Designing a minibinder for a Sphingomonadales head-tail adaptor protein

An exposed beta-strand edge poses a double chemical problem: its backbone offers hydrogen bonds that demand precise alignment, while the surrounding side chains need neighbours of suitable shape and charge. The site considered here, on a head-tail adaptor protein from Sphingomonadales, sets such an edge among both hydrophobic and acidic residues.

Target sequence: MGFYLKDPQSRVDYAIDWGGYMDGQAIAESIWSATPDEAGGIVVEAASFDLNRSAARIAGGLAGRVYSVANRVTMSDGSVDERSITLRVEER

Starting binder sequence: SNSDSSLSVVAELYPLPGGYESLTVRLFDKAGGFSMVILFFVREDDSPEAILRRMDRIRRRLAKKNPRLAERMMREVRELLQ

Co-folded model of the target and the binder:
């Protein structure tokens, strides 16, 4: 979905508004993950959600590297959707 | 930190309004840099068996990449739900 710059030492909170699910649907499951997997790479440390918004705390990452952070959600009706962002890690 | 394991799994239940809870499972494999955070929206009166069936779907997918982490995840969730 978006492209972002991150310092290796910063912790960044990121949220997704899943929005137009106003027909009575709410998030029932939320899975966050980061790729590529590597020591010192981007990690998802914590996450939360409410009705139609999900959020995660993103940390780590090696300078000069690019990572994808994905959030896969399952809605109360069983439908599944996924969004991701791209992070480029730079020393600041 | 632990020496035999770069793996960490923490499972917790968080109360929500209206008789609901959020099951949060944080997974980390330090050696491989793997991380995943799983959140389930559950009812307070959902049976442990129903919750474990939902977790088992995730276990099967995770086990393809990291079977040890998948097994530890299920152990921690079972213990939480006892």
């Amino acid at each position: 979905m978006g492209f972002y710059l991150k310092d290796p030492q910063s912790r960044v909170d990121y949220a997704i508004d899943w929005g137009g699910y106003m027909d009575g649907q709410a998030i029932a499951e939320s899975i966050w993950s980061a790729t590529p997997d590597e020591a010192g790479g981007i990690v998802v440390e914590a996450a939360s959600f409410d009705l139609n918004r999900s959020a995660a705390r993103i940390a780590g990452g090696l300078a000069g590297r690019v990572y994808s952070v994905a959030n896969r959600v399952t809605m109360s009706d069983g439908s599944v959707d996924e969004r991701s962002i791209t992070l480029r890690v730079e020393e600041r | 930190s632990n020496s035999d394991s770069s793996l960490s799994v923490v499972a917790e239940l968080y109360p929500l309004p209206g008789g609901y809870e959020s099951l949060t499972v944080r997974l980390f494999d330090k050696a491989g840099g793997f991380s995943m955070v799983i959140l389930f929206f559950v009812r307070e009166d959902d049976s442990p068996e129903a919750i474990l069936r939902r977790m088992d779907r995730i276990r099967r997918r995770l086990a393809k990449k990291n079977p040890r982490l998948a097994e530890r995840m299920m152990r921690e969730v079972r213990e939480l739900l006892q």

The 82-residue minibinder pairs its third strand with the backbone of target A28, S30 and W32, while its second strand, a loop and its first helix add further contacts. All structures here are computed, and each change in binding is likewise a prediction rather than a measurement. Every step mutates the template, meaning the best design so far, and is compared with it. Residues belong to the binder unless marked as the target's.

Step 1. Problem: Loop residue G32 makes a backbone hydrogen bond with target E38. What does G32->T do? Solution: It gives a predicted gain and enters the template. The backbone bond persists, although R54 loses its salt bridge to target E29 and R61 stops resting against target R72. No new contact explains the gain; threonine may help by restricting a flexible loop.

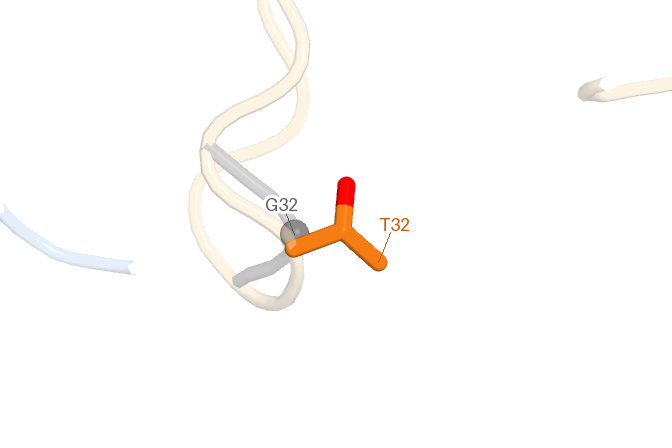
G32->T is shown with the old residue in gray and the new in orange; target residues, blue in these close-ups, are too distant to appear here. In every panel, a dashed line is a polar contact in that particular model; a bond that most other predictions lack is treated as absent in the text.

Step 2. Problem: F40, on the third strand, lies against target E29. How does F40->I fare? Solution: Predicted binding is much stronger, and I40 is carried forward. It still touches target E29, while R54 regains its salt bridge to that residue and K65 forms one with target D37. Compact, beta-branched isoleucine suits a strand and may leave the helix more room to reach these acids.

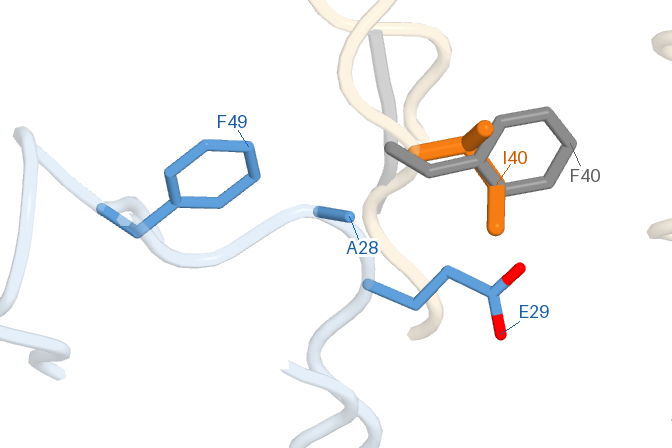
F40->I is shown with target A28, E29 and F49.

Step 3. Problem: On the third strand, V37 touches target V44 and A47, and F41 touches target A28 and F49. What follows from V37->M with F41->V? Solution: The pair outperforms the template in silico, and both mutations are kept. M37 additionally reaches target A46, V41 retains the contacts of phenylalanine, and both preserve their backbone bonds. Methionine may cover the hydrophobic patch more fully, but neither mutation can be credited separately.

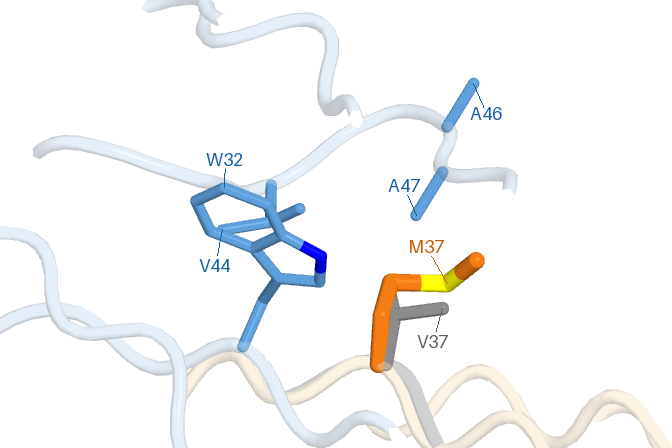
V37->M is shown with target W32, V44, A46 and A47.

Step 4. Problem: Strand residue L39 rests on target A47, S48 and F49, while helix residue R54 bonds to the backbone of target A28 and forms a salt bridge with target E29. What happens with L39->A and R54->M? Solution: The result is a large predicted loss, so the template stands. The binder can no longer be placed reliably on the target. Reduced hydrophobic surface, the missing charge, or both could be responsible.

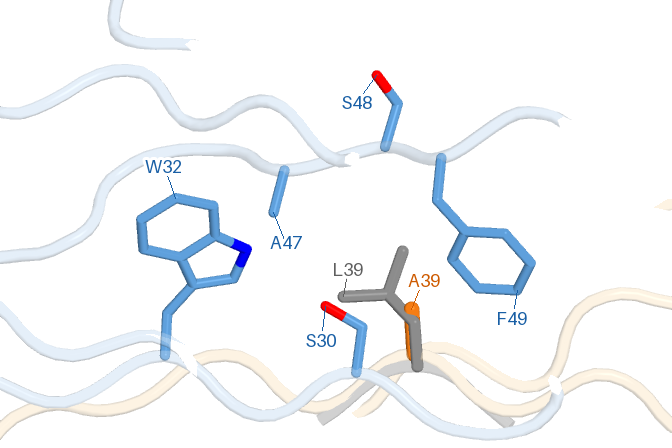
L39->A is overlaid on the template's pose, beside target S30, W32, A47, S48 and F49.

Step 5. Problem: L39 covers target A47, S48 and F49, and helix residue R57 forms a salt bridge with target E29. How do L39->H and R57->T affect the design? Solution: Together they are predicted to weaken binding. H39 bonds to the backbone of target A47 but leaves target S48, and T57 has no stable partner. Elsewhere, S22 meets target F49 and M37 loses target V44. The added contacts apparently cannot repay the lost packing and charge pairing.

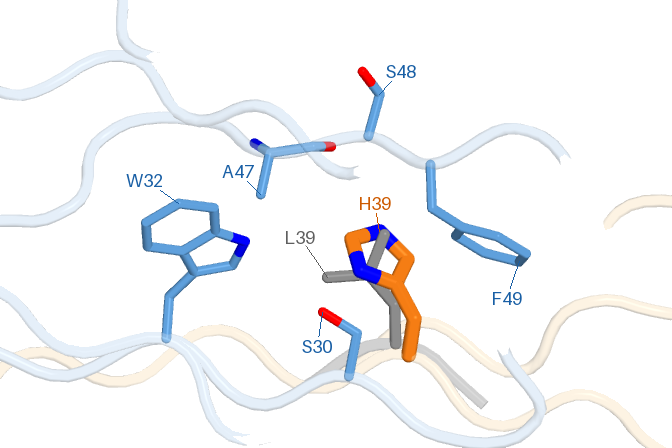
L39->H is shown with target S30, W32, A47, S48 and F49.

Step 6. Problem: S35, on the third strand, touches target V43 and hydrogen-bonds to the backbone of target V44. What is the effect of S35->A? Solution: The variant is expected to be a weaker binder. A35 still touches target V43 but lacks the hydrogen bond, while F28 loses target V43 and M37 loses target A47. The serine hydroxyl probably anchors this end of the strand and helps seat its neighbours.

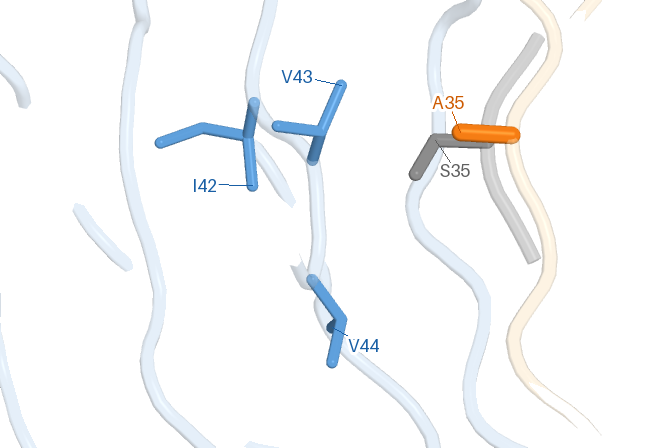
S35->A is shown with target I42, V43 and V44.

Step 7. Problem: Loop residue T32 meets target E38 backbone to backbone. What comes of T32->V? Solution: Predicted binding is weaker. The backbone bond survives, but F28 parts from target V43. Valine resembles threonine in shape, so branching alone seems insufficient; a polar hydroxyl may suit this loop better than a methyl group.

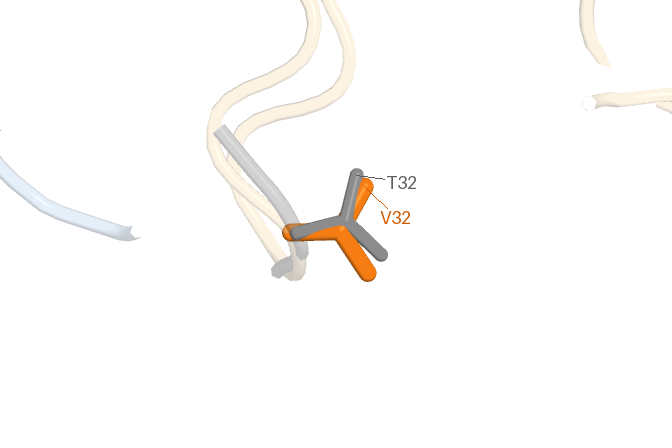
T32->V is shown with no target residue near enough to draw.

Step 8. Problem: R26, on the second strand, only grazes target V44 and E45. How does R26->Q compare with the template? Solution: It underperforms by a wide margin in silico. The binder adopts a different pose, with Q26 bonding to the backbone of target F3 and lying against target Y4. The sparse original contacts do not explain so large an effect, though arginine may offer longer-range attraction to the acidic site.

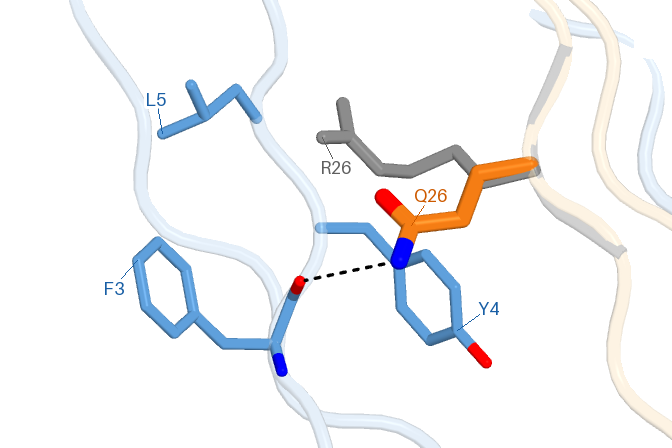
R26->Q is shown near target F3, Y4 and L5, with the template laid onto the new pose.

Step 9. Problem: In the helix, I58 leans on target I31 and K65 forms a salt bridge with target D37. What do I58->F and K65->R produce? Solution: They produce a large predicted loss. F58 touches target E29 as well as target I31, and R65 keeps the salt bridge, so the contacts offer no clear explanation. The larger ring might crowd the helix against the sheet, but either mutation could be responsible.

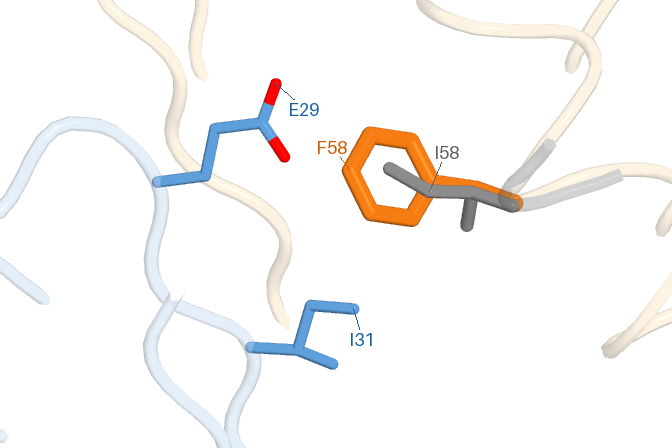
I58->F is shown with target E29 and I31.

Step 10. Problem: Strand residue M37 spans target V44, A46 and A47. What does M37->Y do? Solution: It is predicted to weaken binding. Y37 keeps those contacts and the backbone bond to target W32, and it adds target E45. A rigid ring with a polar tip may fit this patch less comfortably than an aliphatic side chain, even while touching more of it.

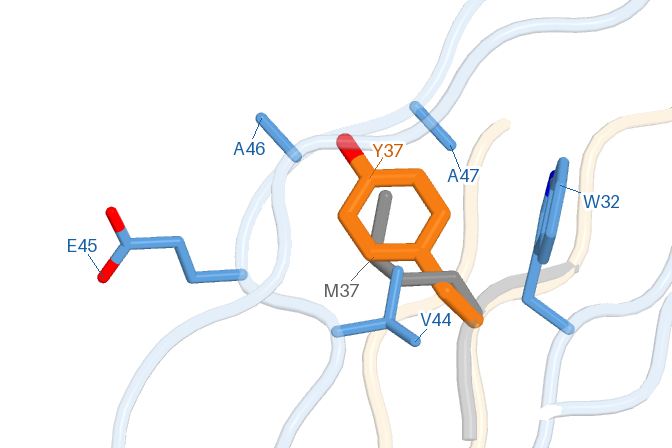
M37->Y is shown with target W32, V44, E45, A46 and A47.

Step 11. Problem: Strand residues L39 and V41 both touch target F49 and pair with the backbone of target S30 and A28, respectively. What follows from L39->M with V41->D? Solution: Predicted binding is much weaker. The binder shifts to another strand, where M39 pairs with target A15 and D17 and touches target Y14 and R83. D41 pairs with target D17 and forms a salt bridge with target R83, close to the like-charged target D81. A charge at position 41 plausibly disfavors the original hydrophobic site, although methionine may contribute.

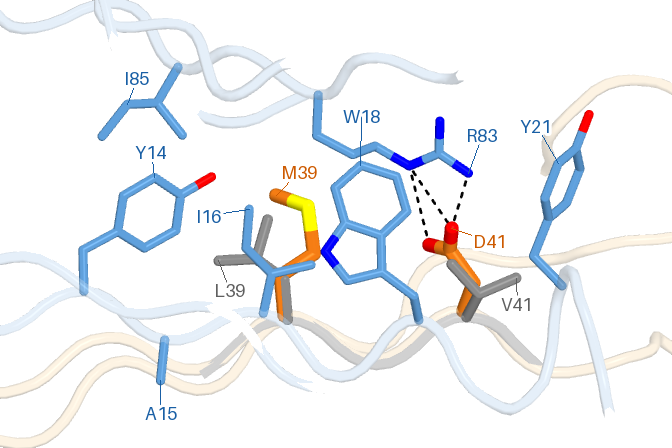
L39->M and V41->D are shown near target Y14, A15, I16, W18, Y21, R83 and I85, with the template laid onto the new pose.

Step 12. Problem: Target D37 contacts strand residue F34 and forms a salt bridge with helix residue K65. How do F34->I and K65->L fare together? Solution: This variant is expected to be a far weaker binder. I34 still meets target D37, but L65 makes no lasting target contact. The missing salt bridge is a plausible cause, though its effect cannot be separated from removal of the aromatic ring.

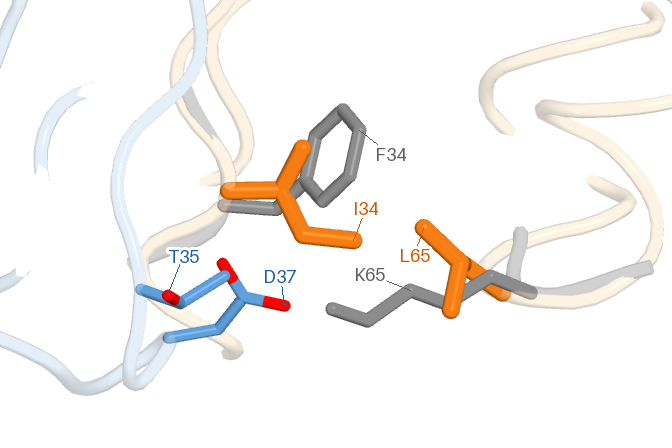
F34->I and K65->L are shown with target T35 and D37.

Step 13. Problem: On the third strand, M36 touches target I31 and I40 touches target E29. What is the result of M36->Q with I40->V? Solution: The pair underperforms in silico. Both contacts remain and Q36 adds target S33, but S35 loses its bond to the backbone of target V44. A more polar residue at 36 or a smaller one at 40 may loosen the strand's fit.

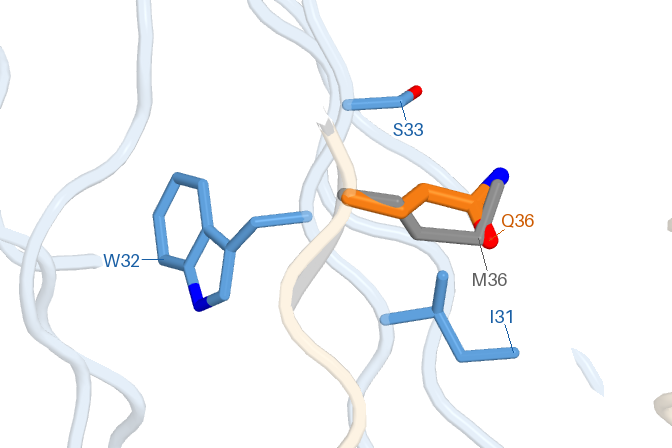
M36->Q is shown with target I31, W32 and S33.

Step 14. Problem: I38, midway along the third strand, sits against target I31. What happens with I38->M? Solution: There is a large predicted loss. M38 still touches target I31, while M37 loses target A47, a small difference that hardly accounts for the outcome. Beta-branched isoleucine may hold the strand in shape better than flexible methionine does here.

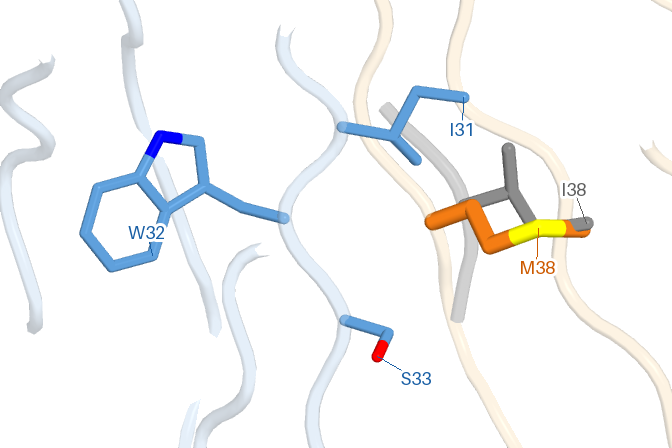
I38->M is shown near target I31, W32 and S33, with the template laid onto the new pose.

Step 15. Problem: L39 contacts target A47, S48 and F49, and its strand neighbour I40 contacts target E29. What do L39->F and I40->L bring? Solution: They bring a predicted loss. Both positions keep their partners, and F39 adds packing against target S30. Target E29 gains contact with I58 and a salt bridge with R61, but loses its bridge with R54. That exchange may be unfavorable, or the new side chains may fit the strand less well.

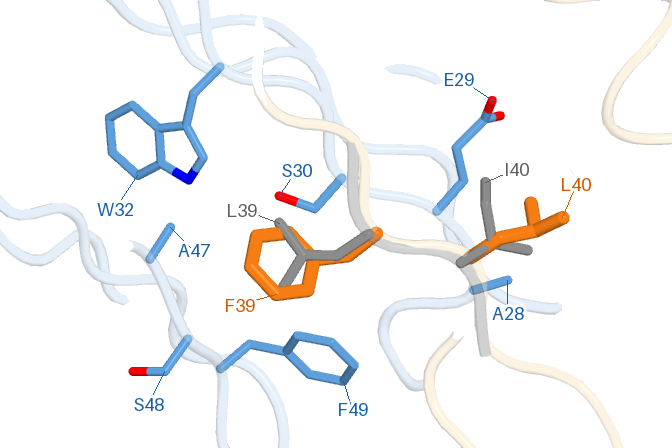
L39->F and I40->L are shown with target A28, E29, S30, W32, A47, S48 and F49.

Step 16. Problem: From the helix, R54 engages both the backbone of target A28 and the carboxylate of target E29. How does R54->W fare? Solution: It is predicted to weaken binding greatly, and no dependable bound arrangement emerges. Methionine at this position accompanies the same outcome in step 4. Together these results suggest that arginine's charge and hydrogen bonding supply something hydrophobic bulk cannot.

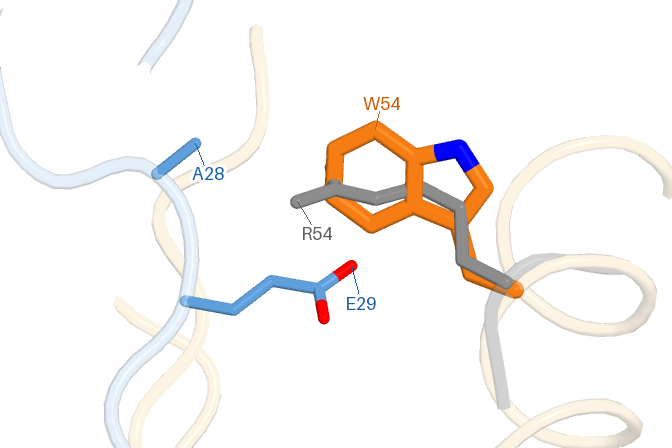
R54->W is overlaid on the template's pose, beside target A28 and E29.

Step 17. Problem: Strand residue V41 nestles against target A28 and F49. What is the effect of V41->E? Solution: Predicted binding is far weaker, and the binder's placement becomes uncertain. As with aspartate in step 11, a carboxylate probably pays heavily for shedding water beside these nonpolar residues. Here the acidic mutation acts alone, which supports that reading.

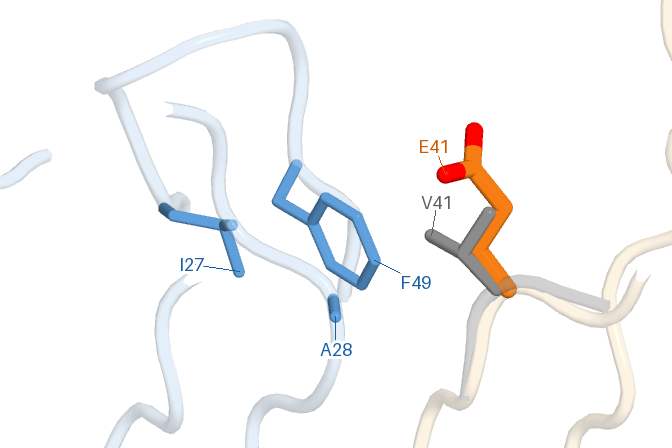
V41->E is shown with target I27, A28 and F49.

Step 18. Problem: L39 lies across target A47, S48 and F49, while R57 pairs its charge with target E29. What comes of L39->S with R57->Y? Solution: The variant underperforms the template in silico. S39 keeps its backbone bond to target S30 but packs only against target F49. Y57 finds no steady partner, and R54 also loses its bridge to target E29. Reduced hydrophobic coverage and lost charge pairing may both contribute.

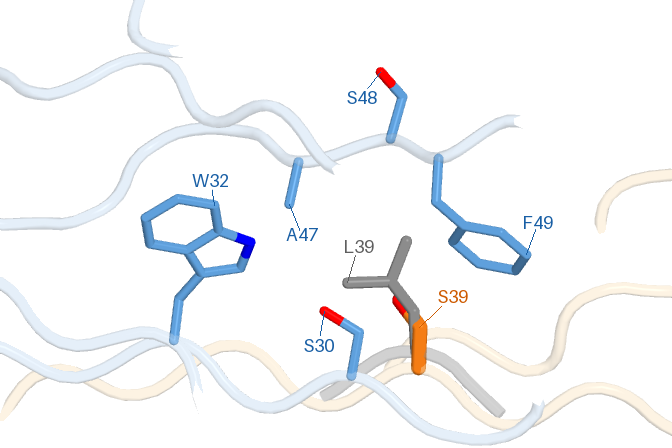
L39->S is shown with target S30, W32, A47, S48 and F49.

Step 19. Problem: Strand residue F34 touches target D37, and helix residue R57 bridges to target E29. What do F34->I and R57->V do? Solution: They give a large predicted loss. The binder sits differently, with I34 lacking a stable target contact and V57 against target D50 and L51. F34->I also features in the large predicted loss of step 12, hinting that the ring matters, but it is never tested alone.

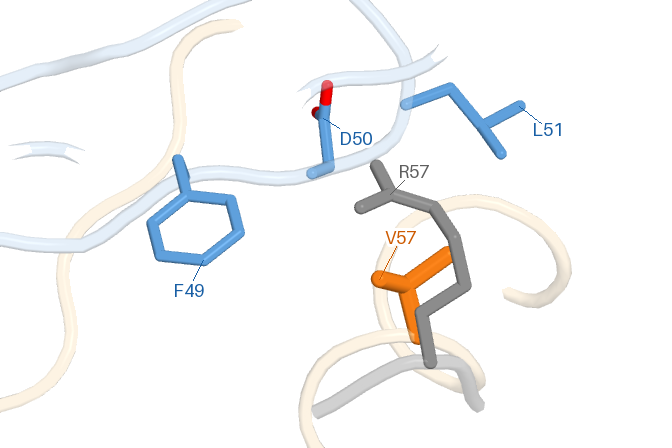
R57->V is shown near target F49, D50 and L51, with the template laid onto the new pose.

The best design of the series is the template from step 3, which carries G32->T, V37->M, F40->I and F41->V. It is expected to be a much stronger binder than the starting design, and its interface is modelled with confidence.

Final binder sequence: SNSDSSLSVVAELYPLPGGYESLTVRLFDKATGFSMMILIVVREDDSPEAILRRMDRIRRRLAKKNPRLAERMMREVRELLQ

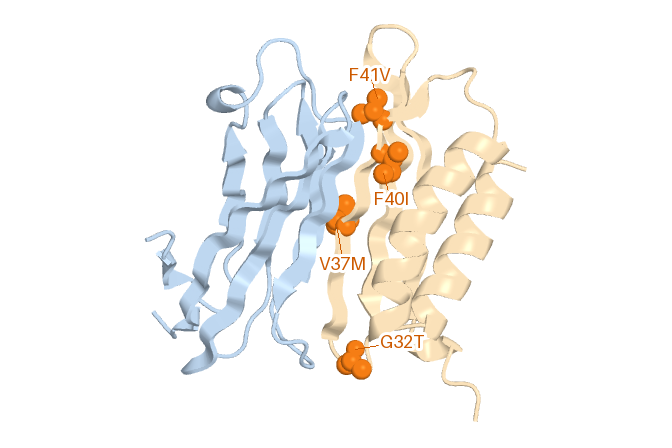
The whole final complex is shown with the target in pale blue, the binder in pale orange and the side chains that differ from the start as orange spheres.

For this target, the predictions favor a binder strand whose positions 37, 39 and 41 pair with the backbone of target W32, S30 and A28. Methionine, leucine and valine at those positions cover the largely hydrophobic surface from target V44 to F49, although the evidence for L39 comes only from paired mutations. On the strand's other face, isoleucine is favored at 38 and 40, where it joins M36 and I58 in covering target I31 and E29. Small hydroxyl-bearing residues suit positions 32 and 35.

Around this core, the predictions favor positive charges facing the target's acids: R54 most clearly, along with R57, at target E29, and K65 beside F34 at target D37. R26 is also worth keeping despite its slight contact. They disfavor an acid at 41, tyrosine at 37, methionine at 38 and neutral replacements for the helix's salt-bridging residues. Extra contacts alone are a poor guide, since several variants touch additional target residues and still have weaker predicted binding.